# A helical minibinder against a VapC family toxin

The starting design is a 90-residue minibinder that lays two helices against its target, a type II toxin-antitoxin system VapC family toxin from Sphingomonadales.

Target sequence: MIIIDTSTWVDHFRGIDTLLDSPPVQSVRRLLHPFVYGELLLSGLPKNSAVREILQDLQMAPIAEPSEVAAFIEWAGLAGTGVGYVDAHLLVSARMLENGRLLTQDRNLMAQAQRLDMAYQP

Starting binder sequence: MIKIRSMTAQFSAYMLRRYVRRNAPDDPELRELARMLRLAEDEGIGEREKEELGELVERLIERVAAEGNSEPQRTFVRFARLFAVVFAKQ

Binder helix 1 rests Met7, Phe11 and Tyr14 against the target's Trp75, while Met15 and Arg18 cover the target's Ala71. Binder helix 4 runs from the target's Glu65, past Glu68 and Met96, to Glu98.

All structures and binding effects here come from computation, not from experiment. Each step mutates the current lead, the best design so far, and is compared with it.

## The Glu65 edge and the Trp75 patch

What does Glu71→Asn do in binder helix 4?

Prediction: Binding is weaker. Glu71 lies against the target's Glu65 and hydrogen-bonds to its Ser67. The shorter, neutral Asn keeps no steady contact, which suggests that reaching Ser67 is worth the closeness of like charges.

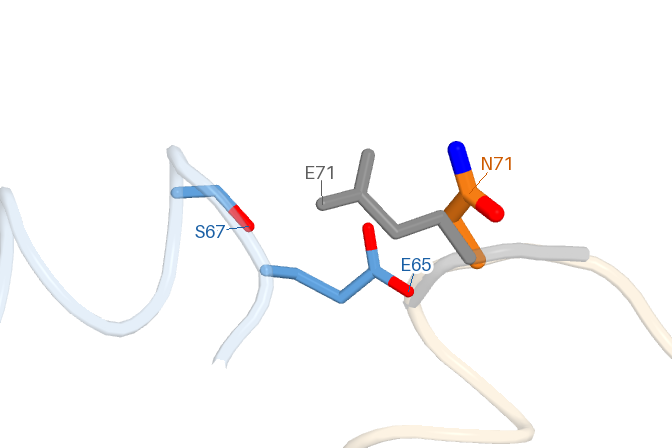
Glu71→Asn near target Glu65 and Ser67, with the old side chain gray, the new one orange and target residues blue. Dashes in these pictures mark polar contacts in a single prediction; the text goes by what most predictions agree on, which may be fewer bonds.

How does Phe11→Met fare in helix 1?

Prediction: Binding is much weaker. Phe11 packs against the target's Phe72 and Trp75, and with Met the binder has no reliable placement. A flexible chain may be a poor substitute for a flat ring among aromatic neighbors.

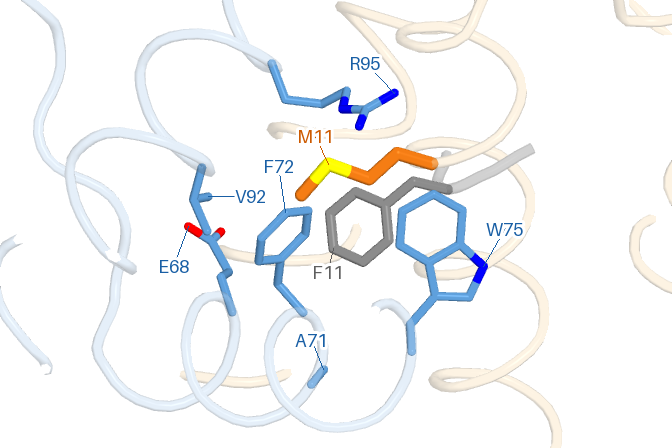
Phe11→Met with target residues including Phe72, Trp75 and Arg95.

What happens when Tyr14→Ile in helix 1 is paired with Val86→Arg in helix 4?

Prediction: The pair is expected to hurt badly. Tyr14 rests on the target's Trp75, while Val86 only grazes its Glu98. The variant has no dependable docked structure, and the two mutations' effects cannot be separated.

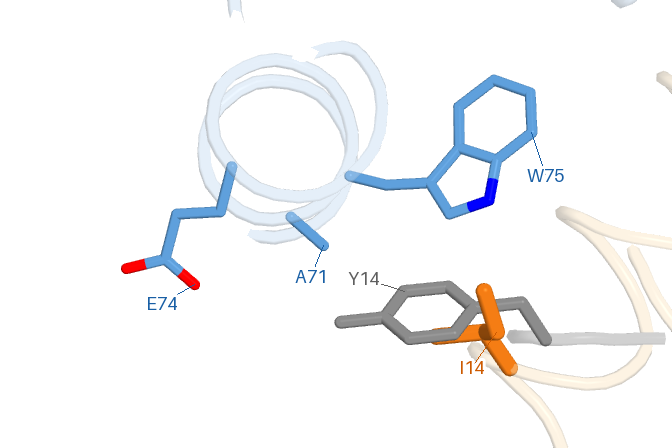
Tyr14→Ile with target Ala71, Glu74 and Trp75.

What is the effect of Gln10→Ile in helix 1?

Prediction: Modelled binding falls sharply. Gln10 merely brushes the target's Trp75, yet with Ile the complex becomes uncertain. So light a contact does not explain the loss.

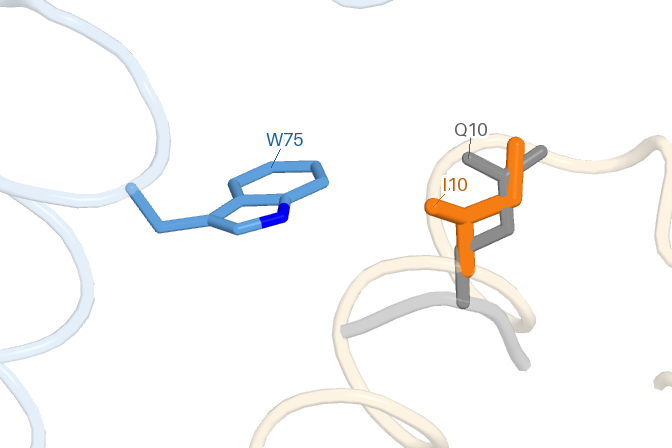
Gln10→Ile beside target Trp75.

What follows from Arg74→Asp in helix 4?

Prediction: This mutation is expected to hurt, so the starting design remains the current lead. Arg74 lightly touches the target's Glu65. Asp makes no lasting contact, and binder Arg78 comes off the target's Met96. An added negative charge probably suits this acidic edge poorly.

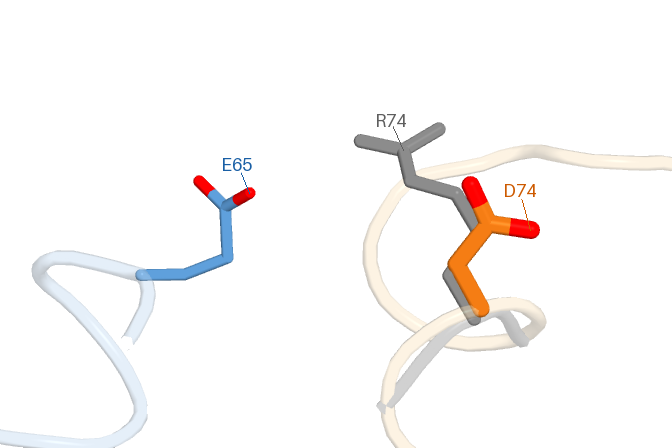
Arg74→Asp beside target Glu65.

## Helix 1 and the surface near Met96

What does Met7→Lys do in helix 1?

Prediction: Binding is stronger, and this variant becomes the current lead. Met7 packs on the target's Trp75 and Leu116, whereas Lys lies against its Asp117. A positive charge near that acid is plausibly favorable, although the contact appears as packing and not as a salt bridge.

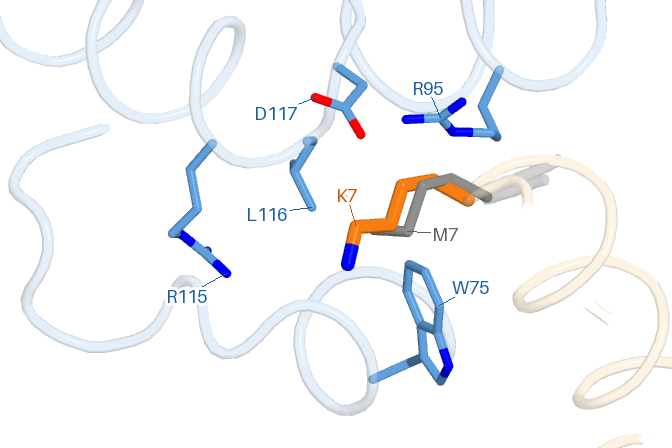
Met7→Lys with target residues including Trp75, Leu116 and Asp117.

How does the current lead respond to Leu82→Glu in helix 4?

Prediction: Predicted binding weakens. Leu82 covers the target's Met96 and Glu98, and Glu trades that packing for a salt bridge with its Arg95. Farther along the helix, binder Glu71 and Thr75 lose their hydrogen bonds to the target's Ser67 and Glu68. The new charge pair apparently cannot repay these losses.

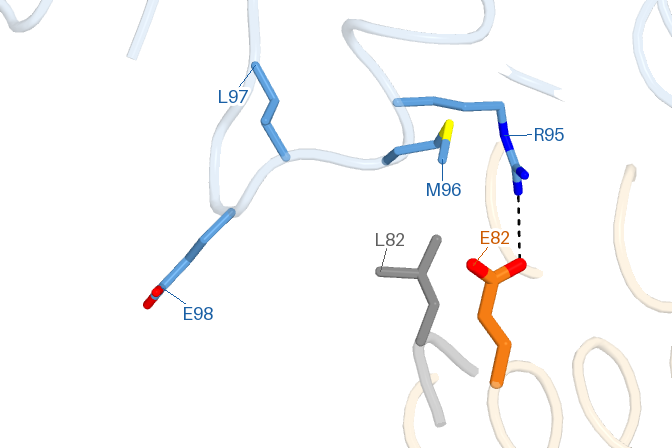
Leu82→Glu with target Arg95, Met96, Leu97 and Glu98.

What comes of Phe11→Asn?

Prediction: A large loss of binding is expected. In the current lead, Phe11 touches the target's Phe72, Trp75 and Arg95. With the small, polar Asn, no trustworthy binding arrangement emerges, probably because this largely nonpolar site needs a broad hydrophobic side chain.

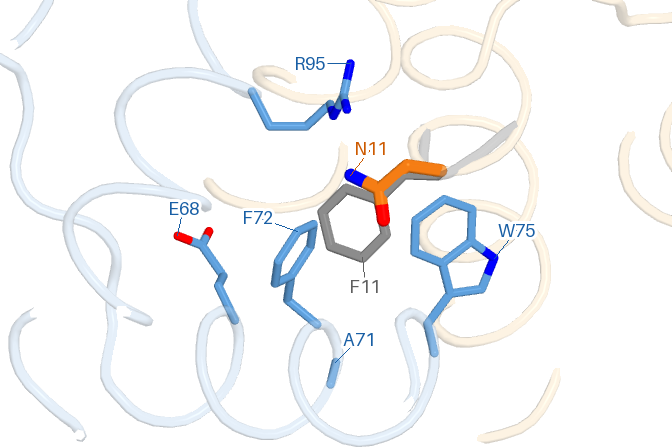
Phe11→Asn, laid onto the earlier design's pose, with target residues including Phe72, Trp75 and Arg95.

What does Tyr14→Trp do?

Prediction: Binding comes out weaker. Both rings pack on the target's Ala71 and Trp75. Binder Lys7 even gains a salt bridge with the target's Asp117, and new hydrogen bonds form to its Arg95 and Leu97. The contacts do not account for the decline, though the larger ring may fit less comfortably.

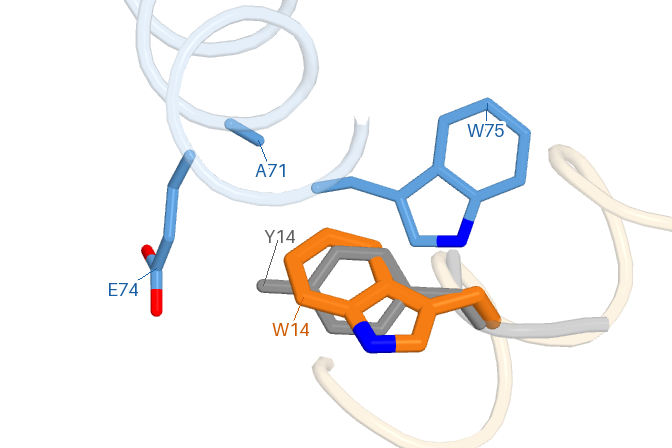
Tyr14→Trp with target Ala71, Glu74 and Trp75.

How does Leu82→Lys compare with the current lead?

Prediction: It is expected to hurt. Lys gives up the packing on the target's Met96 and Glu98 for a hydrogen bond to the backbone of its Leu97. Binder Phe79 also leaves Met96, and binder Lys89 loses its salt bridge to Glu98. Since either charge does worse at position 82, nonpolar packing seems to be what counts.

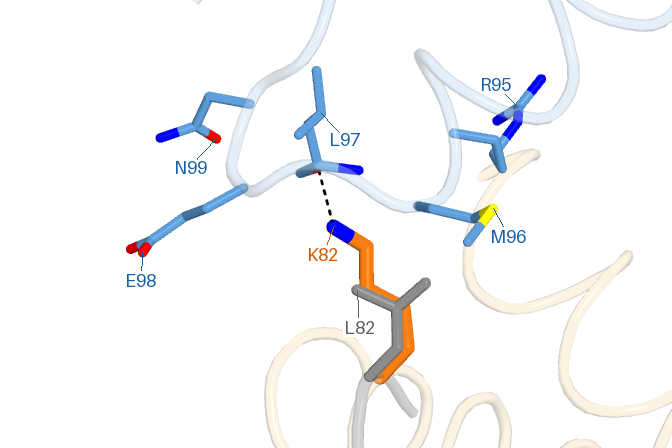
Leu82→Lys with target residues including Met96, Leu97 and Glu98.

What does Phe11→Met do now that Lys7 is present?

Prediction: Computed binding is far weaker. This time Met reaches the same target residues as Phe: Phe72, Trp75 and Arg95. Binder Arg74 also gains a salt bridge with the target's Glu65. Touching the same neighbors is evidently not enough, and all the substitutions at position 11 point to a need for the ring.

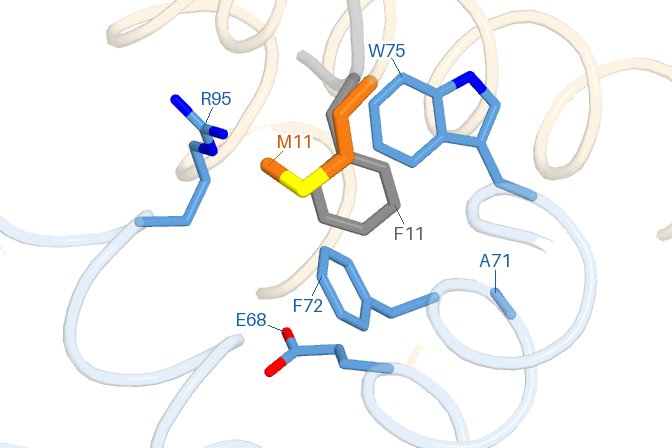
Phe11→Met with target residues including Phe72, Trp75 and Arg95.

What is the result of Lys7→Glu?

Prediction: The reversal is expected to hurt greatly, and the current lead keeps Lys7. Position 7 loses contact with the target's Asp117 and instead makes a backbone hydrogen bond with its Arg95. Repulsion from Asp117 would fit the order seen here: Lys ahead of neutral Met, and Glu far behind Lys.

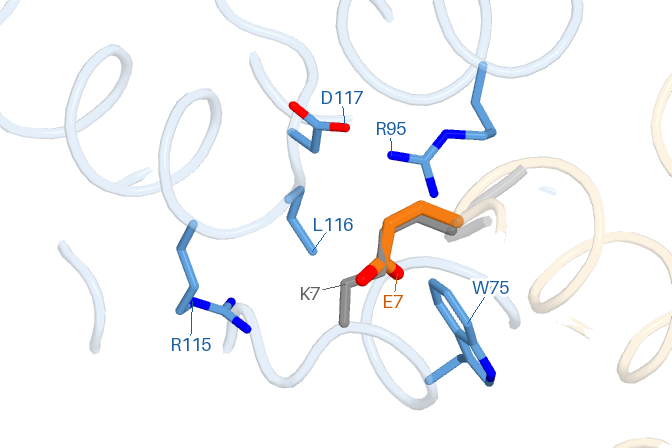
Lys7→Glu with target residues including Arg95, Leu116 and Asp117.

## Around Glu68 and Ala71

What does Thr75→Ser do in binder helix 4?

Prediction: Binding is much stronger, and Ser75 joins Lys7 in the current lead. Like Thr, Ser packs against the target's Glu68 and hydrogen-bonds to it, while binder Lys7 now also reaches the target's Leu116. Dropping a methyl group may let the helices settle better, but the contacts alone hardly explain a gain this large.

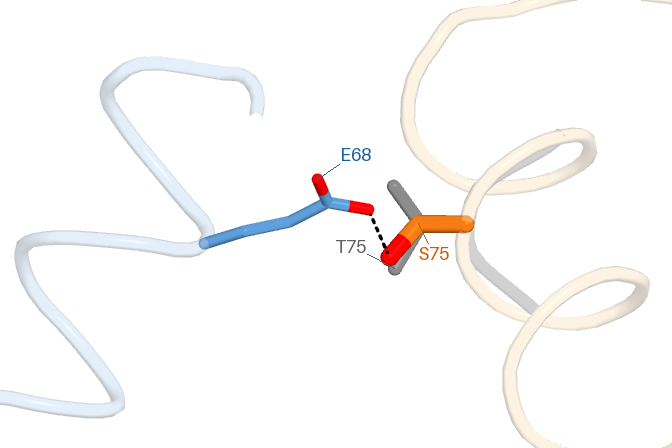
Thr75→Ser beside target Glu68.

How does Glu71→Lys fare?

Prediction: Modelled binding is weaker. Glu71 sits near the target's Glu65 and Glu68, so a positive charge looks attractive on paper. Yet Lys finds no stable partner, and the hydrogen bond to the target's Ser67 disappears. Binder Thr8 and Leu82 also lose packing on the target's Arg95 and Glu98, respectively.

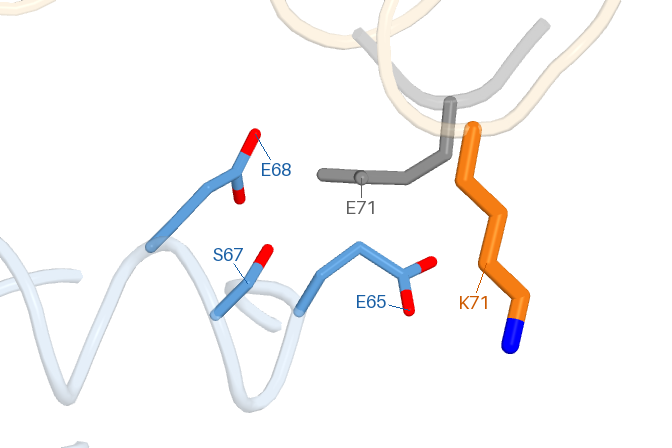
Glu71→Lys with target Glu65, Ser67 and Glu68.

What happens with Tyr14→Phe?

Prediction: Binding is essentially unchanged, and the current lead retains Tyr. Phe covers the target's Ala71 and Trp75 just as Tyr does, suggesting that the ring does the work and the hydroxyl adds little.

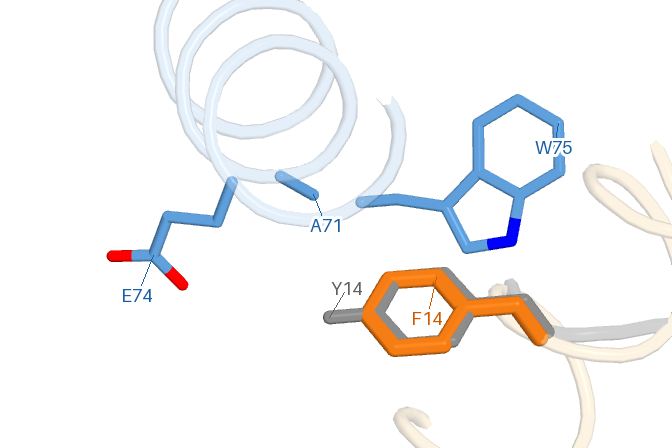
Tyr14→Phe with target Ala71, Glu74 and Trp75.

What is the effect of Glu71→Val?

Prediction: The mutation is expected to hurt. Val still touches the target's Glu65, but its side chain cannot hydrogen-bond to Ser67. Binder Lys7 also slips off the target's Leu116 and Asp117. Asn, Lys and Val all lose the Ser67 bond, making it a likely reason to keep Glu.

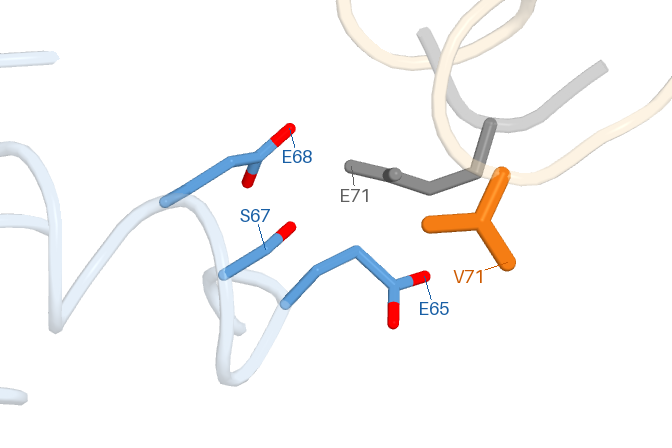
Glu71→Val with target Glu65, Ser67 and Glu68.

What does Phe79→Met do in helix 4?

Prediction: Binding weakens markedly. Met packs on the target's Glu68 and Met96 as Phe does, but binder Lys7 loses the target's Leu116 and binder Leu82 loses its Glu98. A rigid ring may brace the interface in a way that a slender chain cannot.

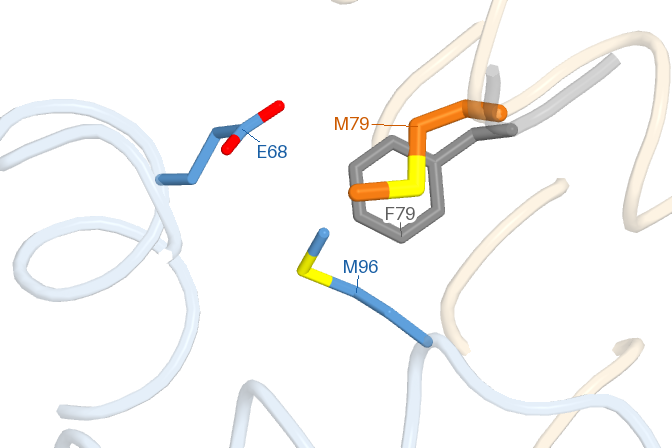
Phe79→Met with target Glu68 and Met96.

What happens when Glu41→Asn in helix 2 accompanies Phe79→Trp?

Prediction: Together they are expected to help, and both enter the current lead. Position 41 has no steady target contact before or after. Where Phe79 packs on the target's Glu68 and Met96, Trp hydrogen-bonds to Glu68 and spreads across Val92, Arg95 and Met96, while binder Phe11 lets go of Arg95. The indole, with its broad face and NH donor, is a plausible source of the gain, but neither mutation is tested alone.

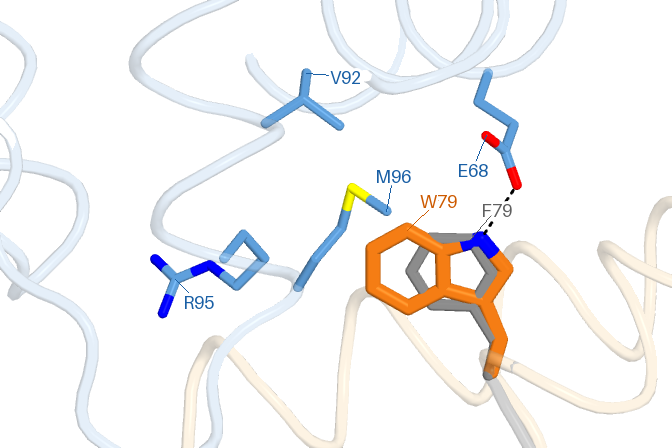
Phe79→Trp with target Glu68, Val92, Arg95 and Met96.

## The whole interface

The best design overall carries Met7→Lys, Glu41→Asn, Thr75→Ser and Phe79→Trp. Its interface is modelled with confidence, and its predicted binding is much stronger than that of the starting design.

Final binder sequence: MIKIRSKTAQFSAYMLRRYVRRNAPDDPELRELARMLRLANDEGIGEREKEELGELVERLIERVAAEGNSEPQRSFVRWARLFAVVFAKQ

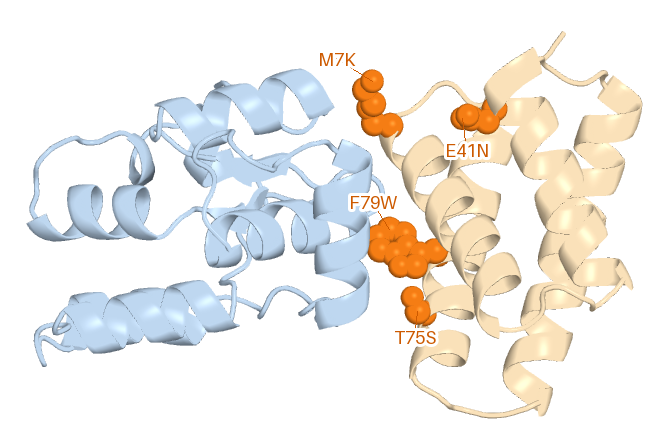
The final complex, with the target pale blue, the binder pale orange and the side chains that differ from the start as orange spheres.

On binder helix 1, the predictions favor Phe11 against the target's Phe72 and Trp75, Tyr or Phe at position 14 over its Ala71 and Trp75, and Lys7 beside its Asp117. Gln10 is worth keeping despite its light contact.

On helix 4, they favor Glu71 reaching the target's Ser67, a small hydroxyl side chain at position 75 for its Glu68, and nonpolar Leu82 on its Met96. Position 79 suits an aromatic ring, with Trp in the best design alongside Asn41. Binder Thr8 hydrogen-bonds to the target's Arg95, and binder Arg78 and Lys89 form salt bridges with its Glu68 and Glu98, though no step mutates these binder residues.

The predictions argue against Met in place of the rings at binder positions 11 and 79, Asn at 11, Ile at 10, Trp at 14, acids at 7 or 74, either charge at 82, and giving up Glu71 just to remove a like-charge pairing.